# Mutations in a minibinder against phenylalanyl-tRNA synthetase subunit alpha

The target was phenylalanyl-tRNA synthetase subunit alpha.

Target sequence: MKKDIEIPVAKDVHVVIIREWNDEFLSKDWNAYLINNRTDTIEMTIVVSKGFDEDKKTSTMRHGIGVLEPKSFRKIEFLQEEVLALNNEFFVTFFAENKLFEKRFLFPKHTIAEDRLTTIPIIDKEGILAKD

Starting binder: QLDRQIEILDVQVSRKGDIATAILDFKSKRPLTQDQLAEVTNALQLQLGEIVKDDPEARVKPGDRVDFVGVKVEDLGDNVFRLTHDFKLTPPGQ

Predicted structure:
């Protein structure tokens, strides 16, 4: 049998859910962001997001992020209120140091909530961290 | 080294029988040499293999083996390429 290639788990790259004002609707949004907290650029970045529980799954969304500079961030997607009752998982893959890295970021159902907000470094806004 | 000028335009995953297929379109901001195109294609083989293992449209079950079968490279013009990577899914014990 062929030897499987093991893909290292990413460090210093994060998915966070930010609570921020939307001037268009005069209300606050829940938005998913990708943060590159590394000192080097990440490349060919793809984020695959899905919502699920035991009975239901949402559509899978696939985001071609591409290049993300050091110490920067980019919005992945808006989260509608209906998906907050689901588990939300973001699967991130990217290249850095000429190697492929990957990491899953899980937000269990009902954890994306106002009473769980904390200050998110780099973005300088309040948000939710993924389950460790 | 990967070219920092690659823009990923679209990623689709599907399955037919025991083959999962990832179709990825990308645009390069500069023309690619044959060697650079091969390098990008090979890097994406590894990345798309991991994506396929995770993607619900591929319907990979725990314990399945996912093996790369082949890739088709289409030059769509204007430095845009469509890569079609096929992966075979094999249940445990086969």
């Amino acid at each position: 049998m062929k030897k499987d290639i093991e893909i290292p788990v990413a460090k210093d790259v994060h998915v966070v859910i930010i609570r921020e004002w939307n001037d268009e609707f005069l209300s606050k949004d829940w938005n998913a962001y990708l943060i590159n907290n590394r000192t080097d650029t990440i490349e060919m970045t793809i984020v695959v997001s899905k919502g699920f529980d035991e009975d239901k799954k949402t559509s899978t969304m696939r985001h071609g992020i591409g290049v993300l500079e050091p110490k920067s961030f980019r919005k992945i997607e808006f989260l509608q209120e209906e998906v907050l009752a689901l588990n939300n998982e973001f699967f991130v893959t990217f290249f850095a140091e000429n190697k492929l890295f990957e990491k899953r970021f899980l937000f269990p159902k009902h954890t994306i909530a106002e009473d769980r907000l904390t200050t998110i470094p780099i973005i300088d806004k309040e948000g939710i961290l993924a389950k460790d | 080294q990967l070219d920092r000028q690659i823009e990923i335009l679209d990623v689709q995953v599907s399955r037919k029988g025991d083959i999962a297929t990832a179709i990825l379109d990308f645009k390069s901001k500069r023309p690619l040499t044959q060697d650079q195109l091969a390098e990008v294609t090979n890097a994406l083989q590894l990345q798309l293999g991991e994506i396929v293992k995770d993607d619900p449209e591929a319907r990979v079950k725990p314990g399945d083996r996912v093996d790369f079968v082949g890739v088709k490279v289409e030059d769509l013009g204007d430095n845009v390429f469509r890569l079609t990577h096929d992966f075979k899914l094999t249940p445990p014990g086969q």

All structures and binding effects described here were predicted by computation, not measured experimentally.

Round 1. Mutating the binder's glutamine 47 to serine and glycine 49 to glutamine sent computed binding sharply down. From the first helix, Gln47 had hydrogen-bonded to the target's Thr93 and Met44 backbone while lying against Ile46, Phe95 and Leu100; Gly49 had no steady partner. The variant could not be placed reliably. Serine was probably too short to make those bonds, although neither mutation was tested alone.

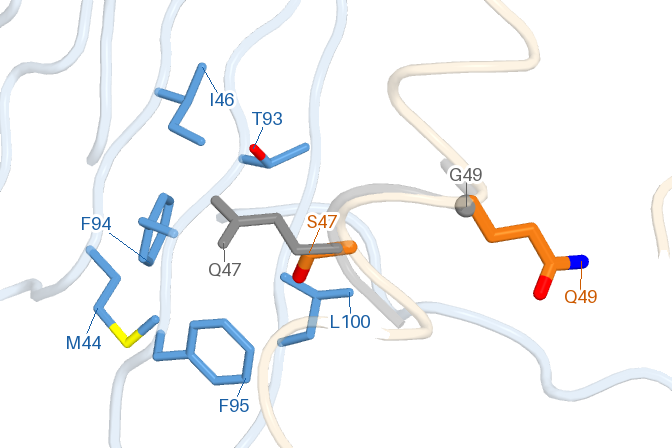
Glutamine 47 to serine and glycine 49 to glutamine, overlaid on the parent pose, with old side chains gray, new ones orange and target residues, including Met44 and Thr93, blue. Throughout, dashed lines are the polar contacts of just the one model drawn; the text goes by what most predictions agree on, which may be fewer bonds.

Round 2. With glutamine 12 to histidine and aspartate 55 to arginine, the modelled interface deteriorated severely, leaving no dependable pose. Strand residue Gln12 had only grazed the target's Arg62, whereas loop residue Asp55 had formed a salt bridge with it. Replacing that attraction with two neighbouring positive charges was a plausible cause.

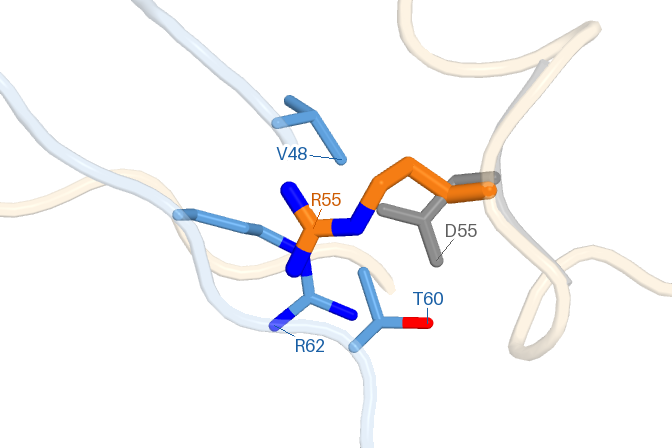
Aspartate 55 to arginine, overlaid on the parent pose near target Val48, Thr60 and Arg62.

Round 3. Aspartate 3 to asparagine and glutamate 57 to aspartate improved the modelled interface, and both loop mutations entered the parent sequence. Unlike Asp3, which had no steady contact, Asn3 touched the target's Met44 and hydrogen-bonded to its Glu43. Asp57 formed a salt bridge with target Arg62, which Glu57 had scarcely touched. Removing a negative charge near Glu43 or positioning one better beside Arg62 could have helped.

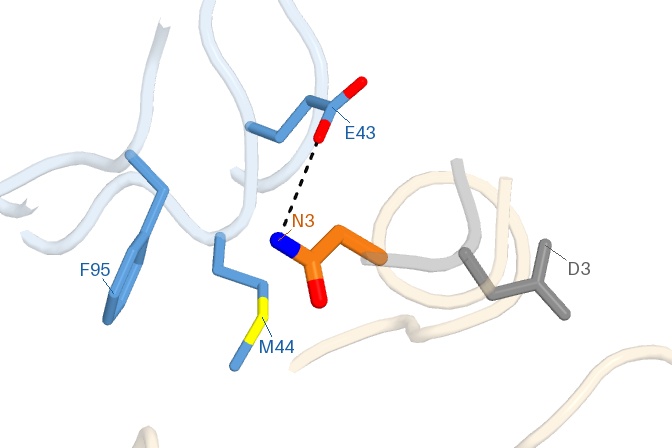
Aspartate 3 to asparagine, with target Glu43, Met44 and Phe95.

Round 4. Alanine 43 to threonine came with aspartate 55 to glutamine, and computed binding fell steeply. Helix residue Thr43 kept alanine's contact with target Phe95 and added Met44, which the binder's Ile6 also reached. Gln55 offered target Arg62 a hydrogen bond in place of the salt bridge. Together with round 2, this suggested that the negative charge mattered.

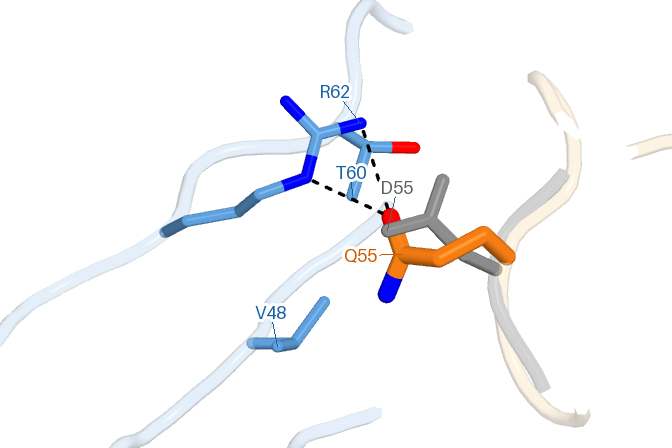
Aspartate 55 to glutamine, beside target Val48, Thr60 and Arg62.

Round 5. After valine 11 to aspartate and alanine 43 to tyrosine, the modelled interface deteriorated greatly, and the binder's placement became uncertain. Val11, on the first strand, had rested against target Ile46 and Arg62, and Ala43 against Phe95. Burying a charge beside Ile46 may have been costly, but tyrosine's share could not be separated.

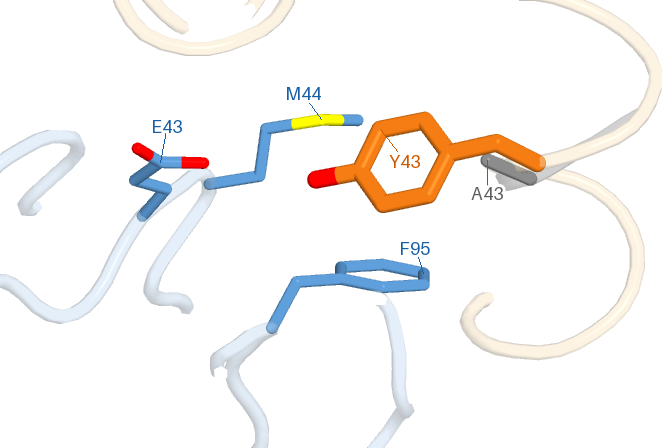
Alanine 43 to tyrosine, overlaid on the parent pose near target Glu43, Met44 and Phe95.

Round 6. Isoleucine 8 to tryptophan and glutamate 50 to glutamine drove computed binding far down. On the strand, Trp8 kept target Gly64 but exchanged Ile46 for Met44, perhaps because its large ring fitted differently. On the helix, Gln50 retained target Ile7 and Phe91 while losing contact with Glu102. Any relief of repulsion between the two glutamates did not rescue the pair.

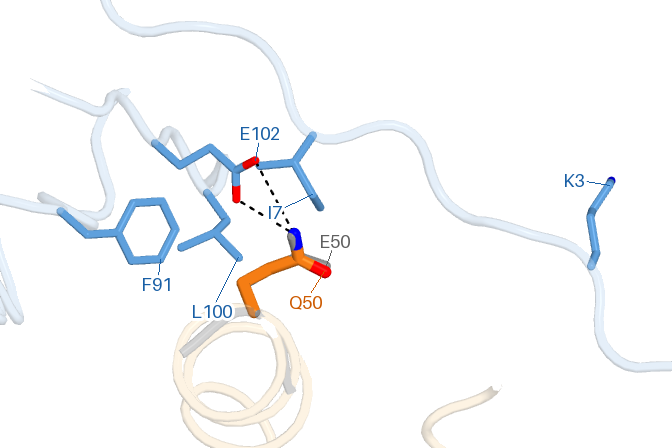
Glutamate 50 to glutamine, with target Ile7, Phe91 and Glu102.

Round 7. With glutamine 1 to serine and leucine 44 to phenylalanine, computed binding went up, and both mutations were carried forward. Neither residue at position 1 made steady contact in this comparison. Helix residue Phe44 lay against target Met44, as leucine had, and the binder's Ile8 gained contact there too. Aromatic rings pair well with methionine, making Phe44 the likelier contributor.

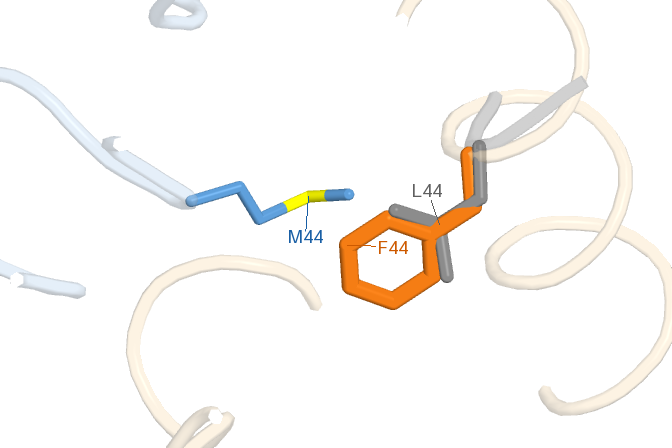
Leucine 44 to phenylalanine, beside target Met44.

Round 8. Alanine 43 to glycine and glutamine 47 to valine made the modelled interface deteriorate badly. Gly43 only brushed target Met44 and Phe95, where alanine had packed. Val47 kept target Ile46 and Phe95 but lost both hydrogen bonds. Both replacements also suit helices poorly, which may have added to the cost. New contacts from the binder's Asn3 and Arg4 did not compensate.

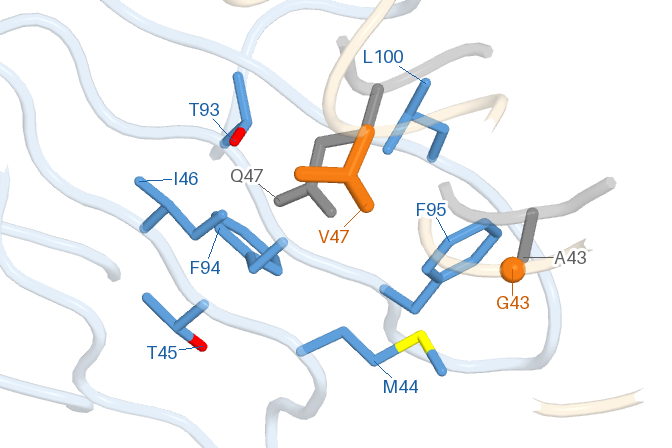
Alanine 43 to glycine and glutamine 47 to valine, with target Met44, Ile46, Thr93 and Phe95.

Round 9. Phenylalanine 44 to tyrosine was paired with lysine 53 to glutamate, and computed binding went down. Tyr44 still met target Met44, while Glu53, at a previously unengaged helix position, skimmed target Met1 and Lys3. The contacts did not explain the decline, though tyrosine's hydroxyl might have been awkward in nonpolar surroundings.

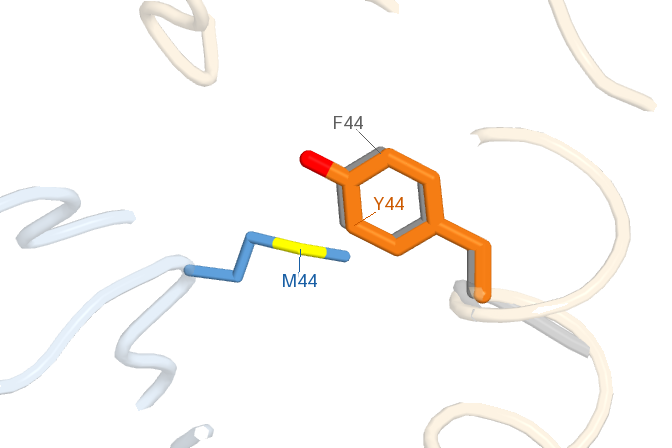
Phenylalanine 44 to tyrosine, beside target Met44.

Round 10. Arginine 4 to lysine and arginine 65 to tryptophan left computed binding about level, so the parent sequence stood. Loop residue Lys4 touched target Thr41 and Glu43 but lacked Arg4's backbone hydrogen bond to Glu43. On the third strand, Trp65 reached target Lys2 and Asp4, where arginine had no steady contact. Touching more of the target brought no net predicted benefit.

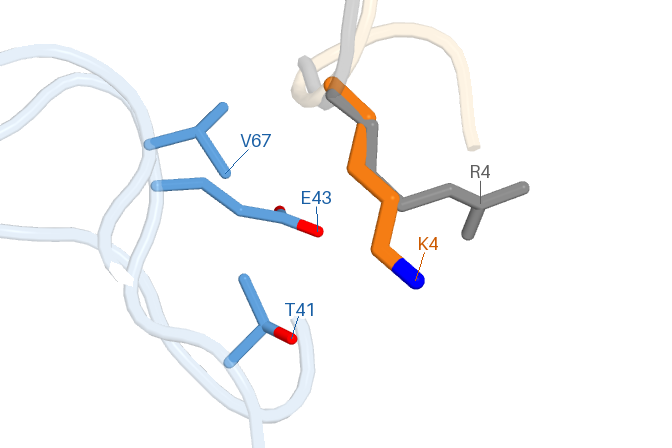
Arginine 4 to lysine, with target Thr41, Glu43 and Val67.

Round 11. The single mutation alanine 43 to phenylalanine left computed binding essentially unchanged and was not kept. The ring preserved contacts with target Met44 and Phe95 and added Asn98. This position apparently had room for an aromatic group, pointing to Asp11 as the likelier problem in round 5.

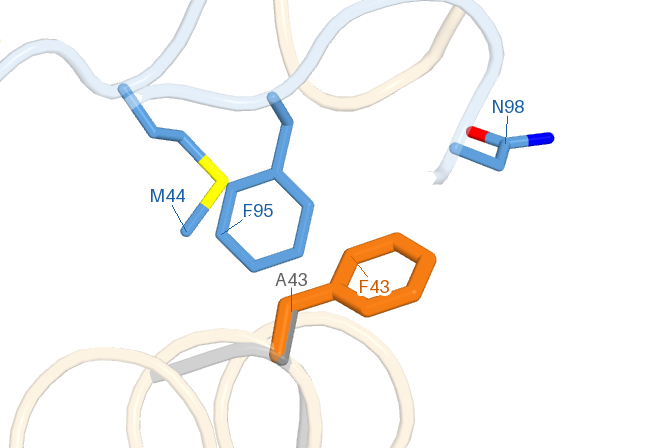
Alanine 43 to phenylalanine, with target Met44, Phe95 and Asn98.

Round 12. After proline 56 to alanine and arginine 65 to asparagine, computed binding held steady, and neither was retained. Loop residue Pro56 had leaned on target Lys50 and Thr60, whereas alanine merely grazed Thr60. Position 65 remained unengaged. Proline's packing therefore seemed dispensable.

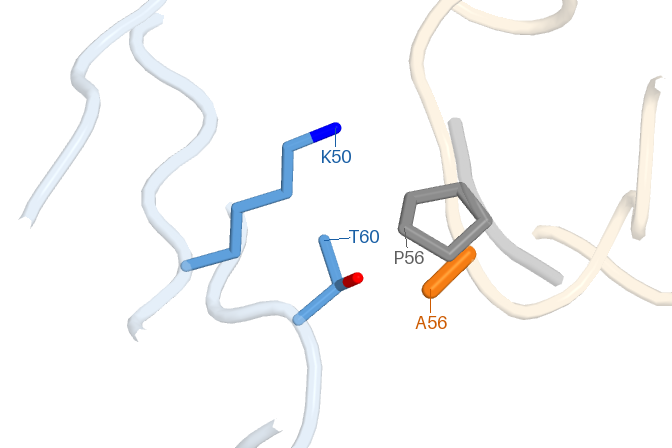
Proline 56 to alanine, near target Lys50 and Thr60.

Round 13. Valine 13 to aspartate and proline 56 to leucine made little difference to computed binding, and the parent sequence stayed. Strand residue Asp13 kept valine's contact with target Arg62 and added a salt bridge, but the binder's Asp57 lost its own, so one ion pair may simply have replaced another. Leu56 gave up proline's contacts and only brushed target Lys57.

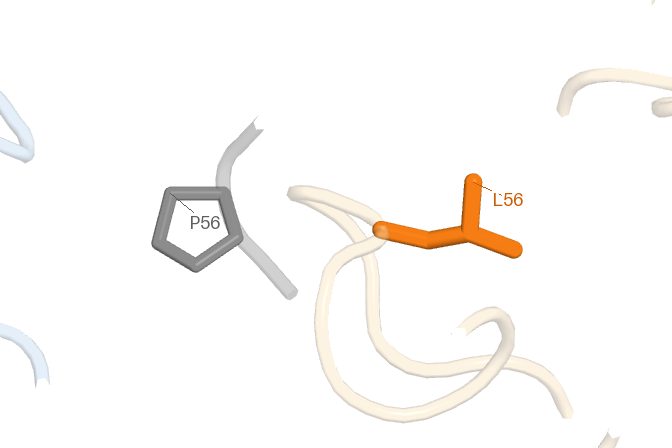
Proline 56 to leucine, with the parent overlaid on the variant's pose and no target residue close enough to draw.

Round 14. With asparagine 3 to valine and valine 13 to serine, the modelled interface deteriorated. Val3 touched target Glu43 and Met44, as asparagine had, while Ser13 traded packing against target Arg62 for a hydrogen bond. Either lost polarity near Glu43 or lost nonpolar cover over the arginine could have been responsible.

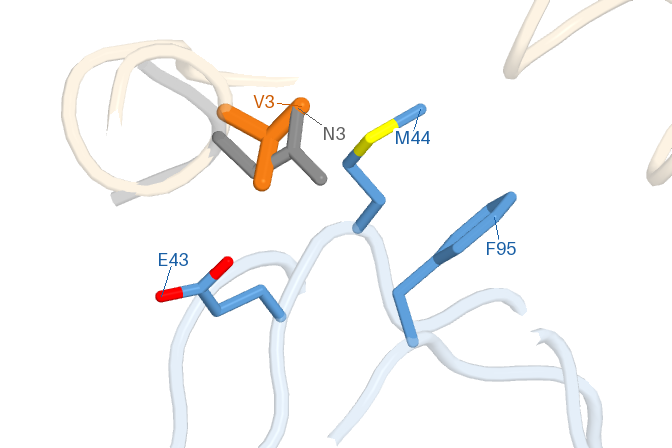
Asparagine 3 to valine, with target Glu43, Met44 and Phe95.

Round 15. Aspartate 54 to phenylalanine, made alone, improved the modelled interface and joined the parent sequence. Helix residue Asp54 had touched target Phe91 and formed salt bridges with Lys50 and Arg104, but sat near the like-charged Glu89. Phe54 packed against all four plus Val48 and kept the backbone hydrogen bond to Lys50. The binder's Glu50 and Ile51 also gained contact with Phe91. Broader packing and relief of repulsion apparently outweighed the lost salt bridges.

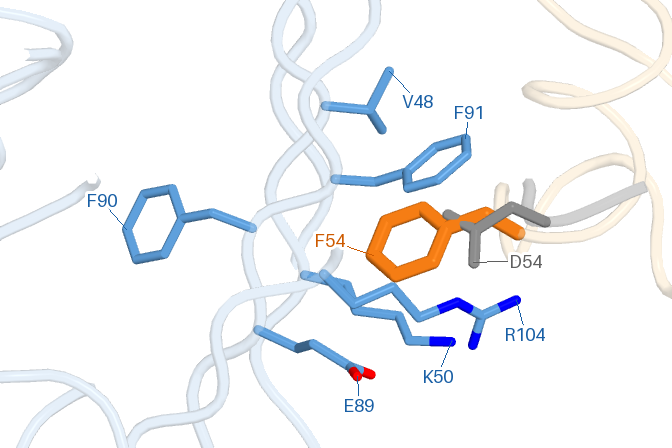
Aspartate 54 to phenylalanine, among target Val48, Lys50, Glu89, Phe91 and Arg104.

Round 16. Glutamate 50 to lysine left computed binding much the same and was not adopted. The lysine turned a like-charge encounter with target Glu102 into a salt bridge, kept Phe91 and exchanged Ile7 for Leu100. Meanwhile, the binder's Phe54 lost contact with target Arg104, so gains and losses may have cancelled.

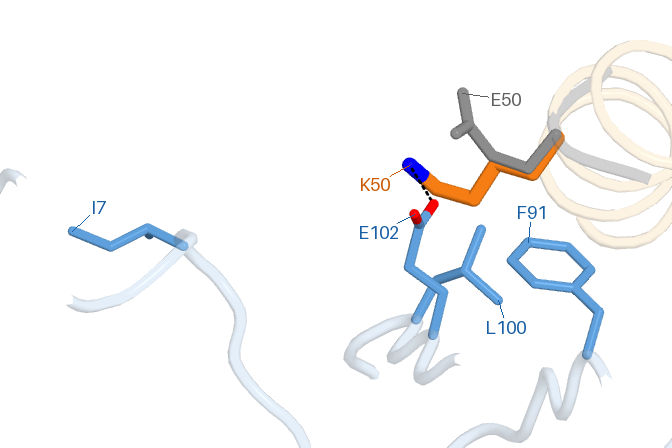
Glutamate 50 to lysine, with target Ile7, Phe91, Leu100 and Glu102.

The best design came from round 15, with computed binding far above that of the start. It carried glutamine 1 to serine, aspartate 3 to asparagine, leucine 44 to phenylalanine, aspartate 54 to phenylalanine and glutamate 57 to aspartate.

Final binder: SLNRQIEILDVQVSRKGDIATAILDFKSKRPLTQDQLAEVTNAFQLQLGEIVKFDPDARVKPGDRVDFVGVKVEDLGDNVFRLTHDFKLTPPGQ

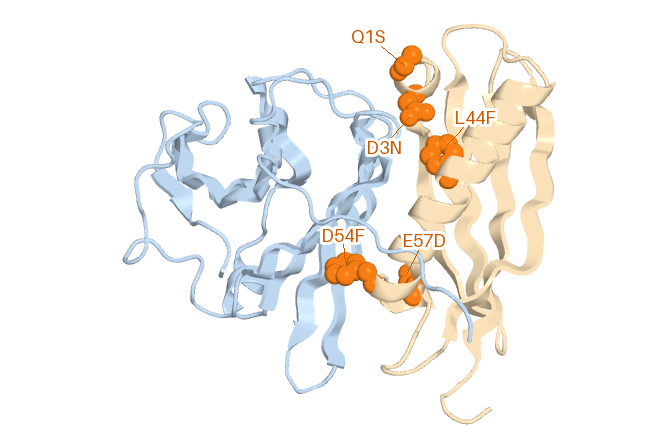
The final complex, with the target pale blue, the binder pale orange and side chains that differ from the start as orange spheres.

The predictions favored a binder whose first helix covered the target's strands with nonpolar side chains around a hydrogen-bonding Gln47, which reached target Thr93 and the Met44 backbone. Phenylalanine at binder position 54, packed with Ile51 against target Val48 and Phe91, had the clearest support because it was tested alone. Phe44 and Ile8 covered target Met44, while Val11 and Val13 rested against target Arg62.

Around that core, the models favored aspartates at binder positions 55 and 57 facing Arg62, and a neutral polar residue at position 3 near target Glu43. Binder positions 4, 43, 50, 56 and 65 tolerated some substitutions without predicted gain. The changes to avoid, with the caution that each was tested in a pair, were shortening Gln47, neutralizing or reversing Asp55, putting a charge at position 11 and placing tryptophan at position 8.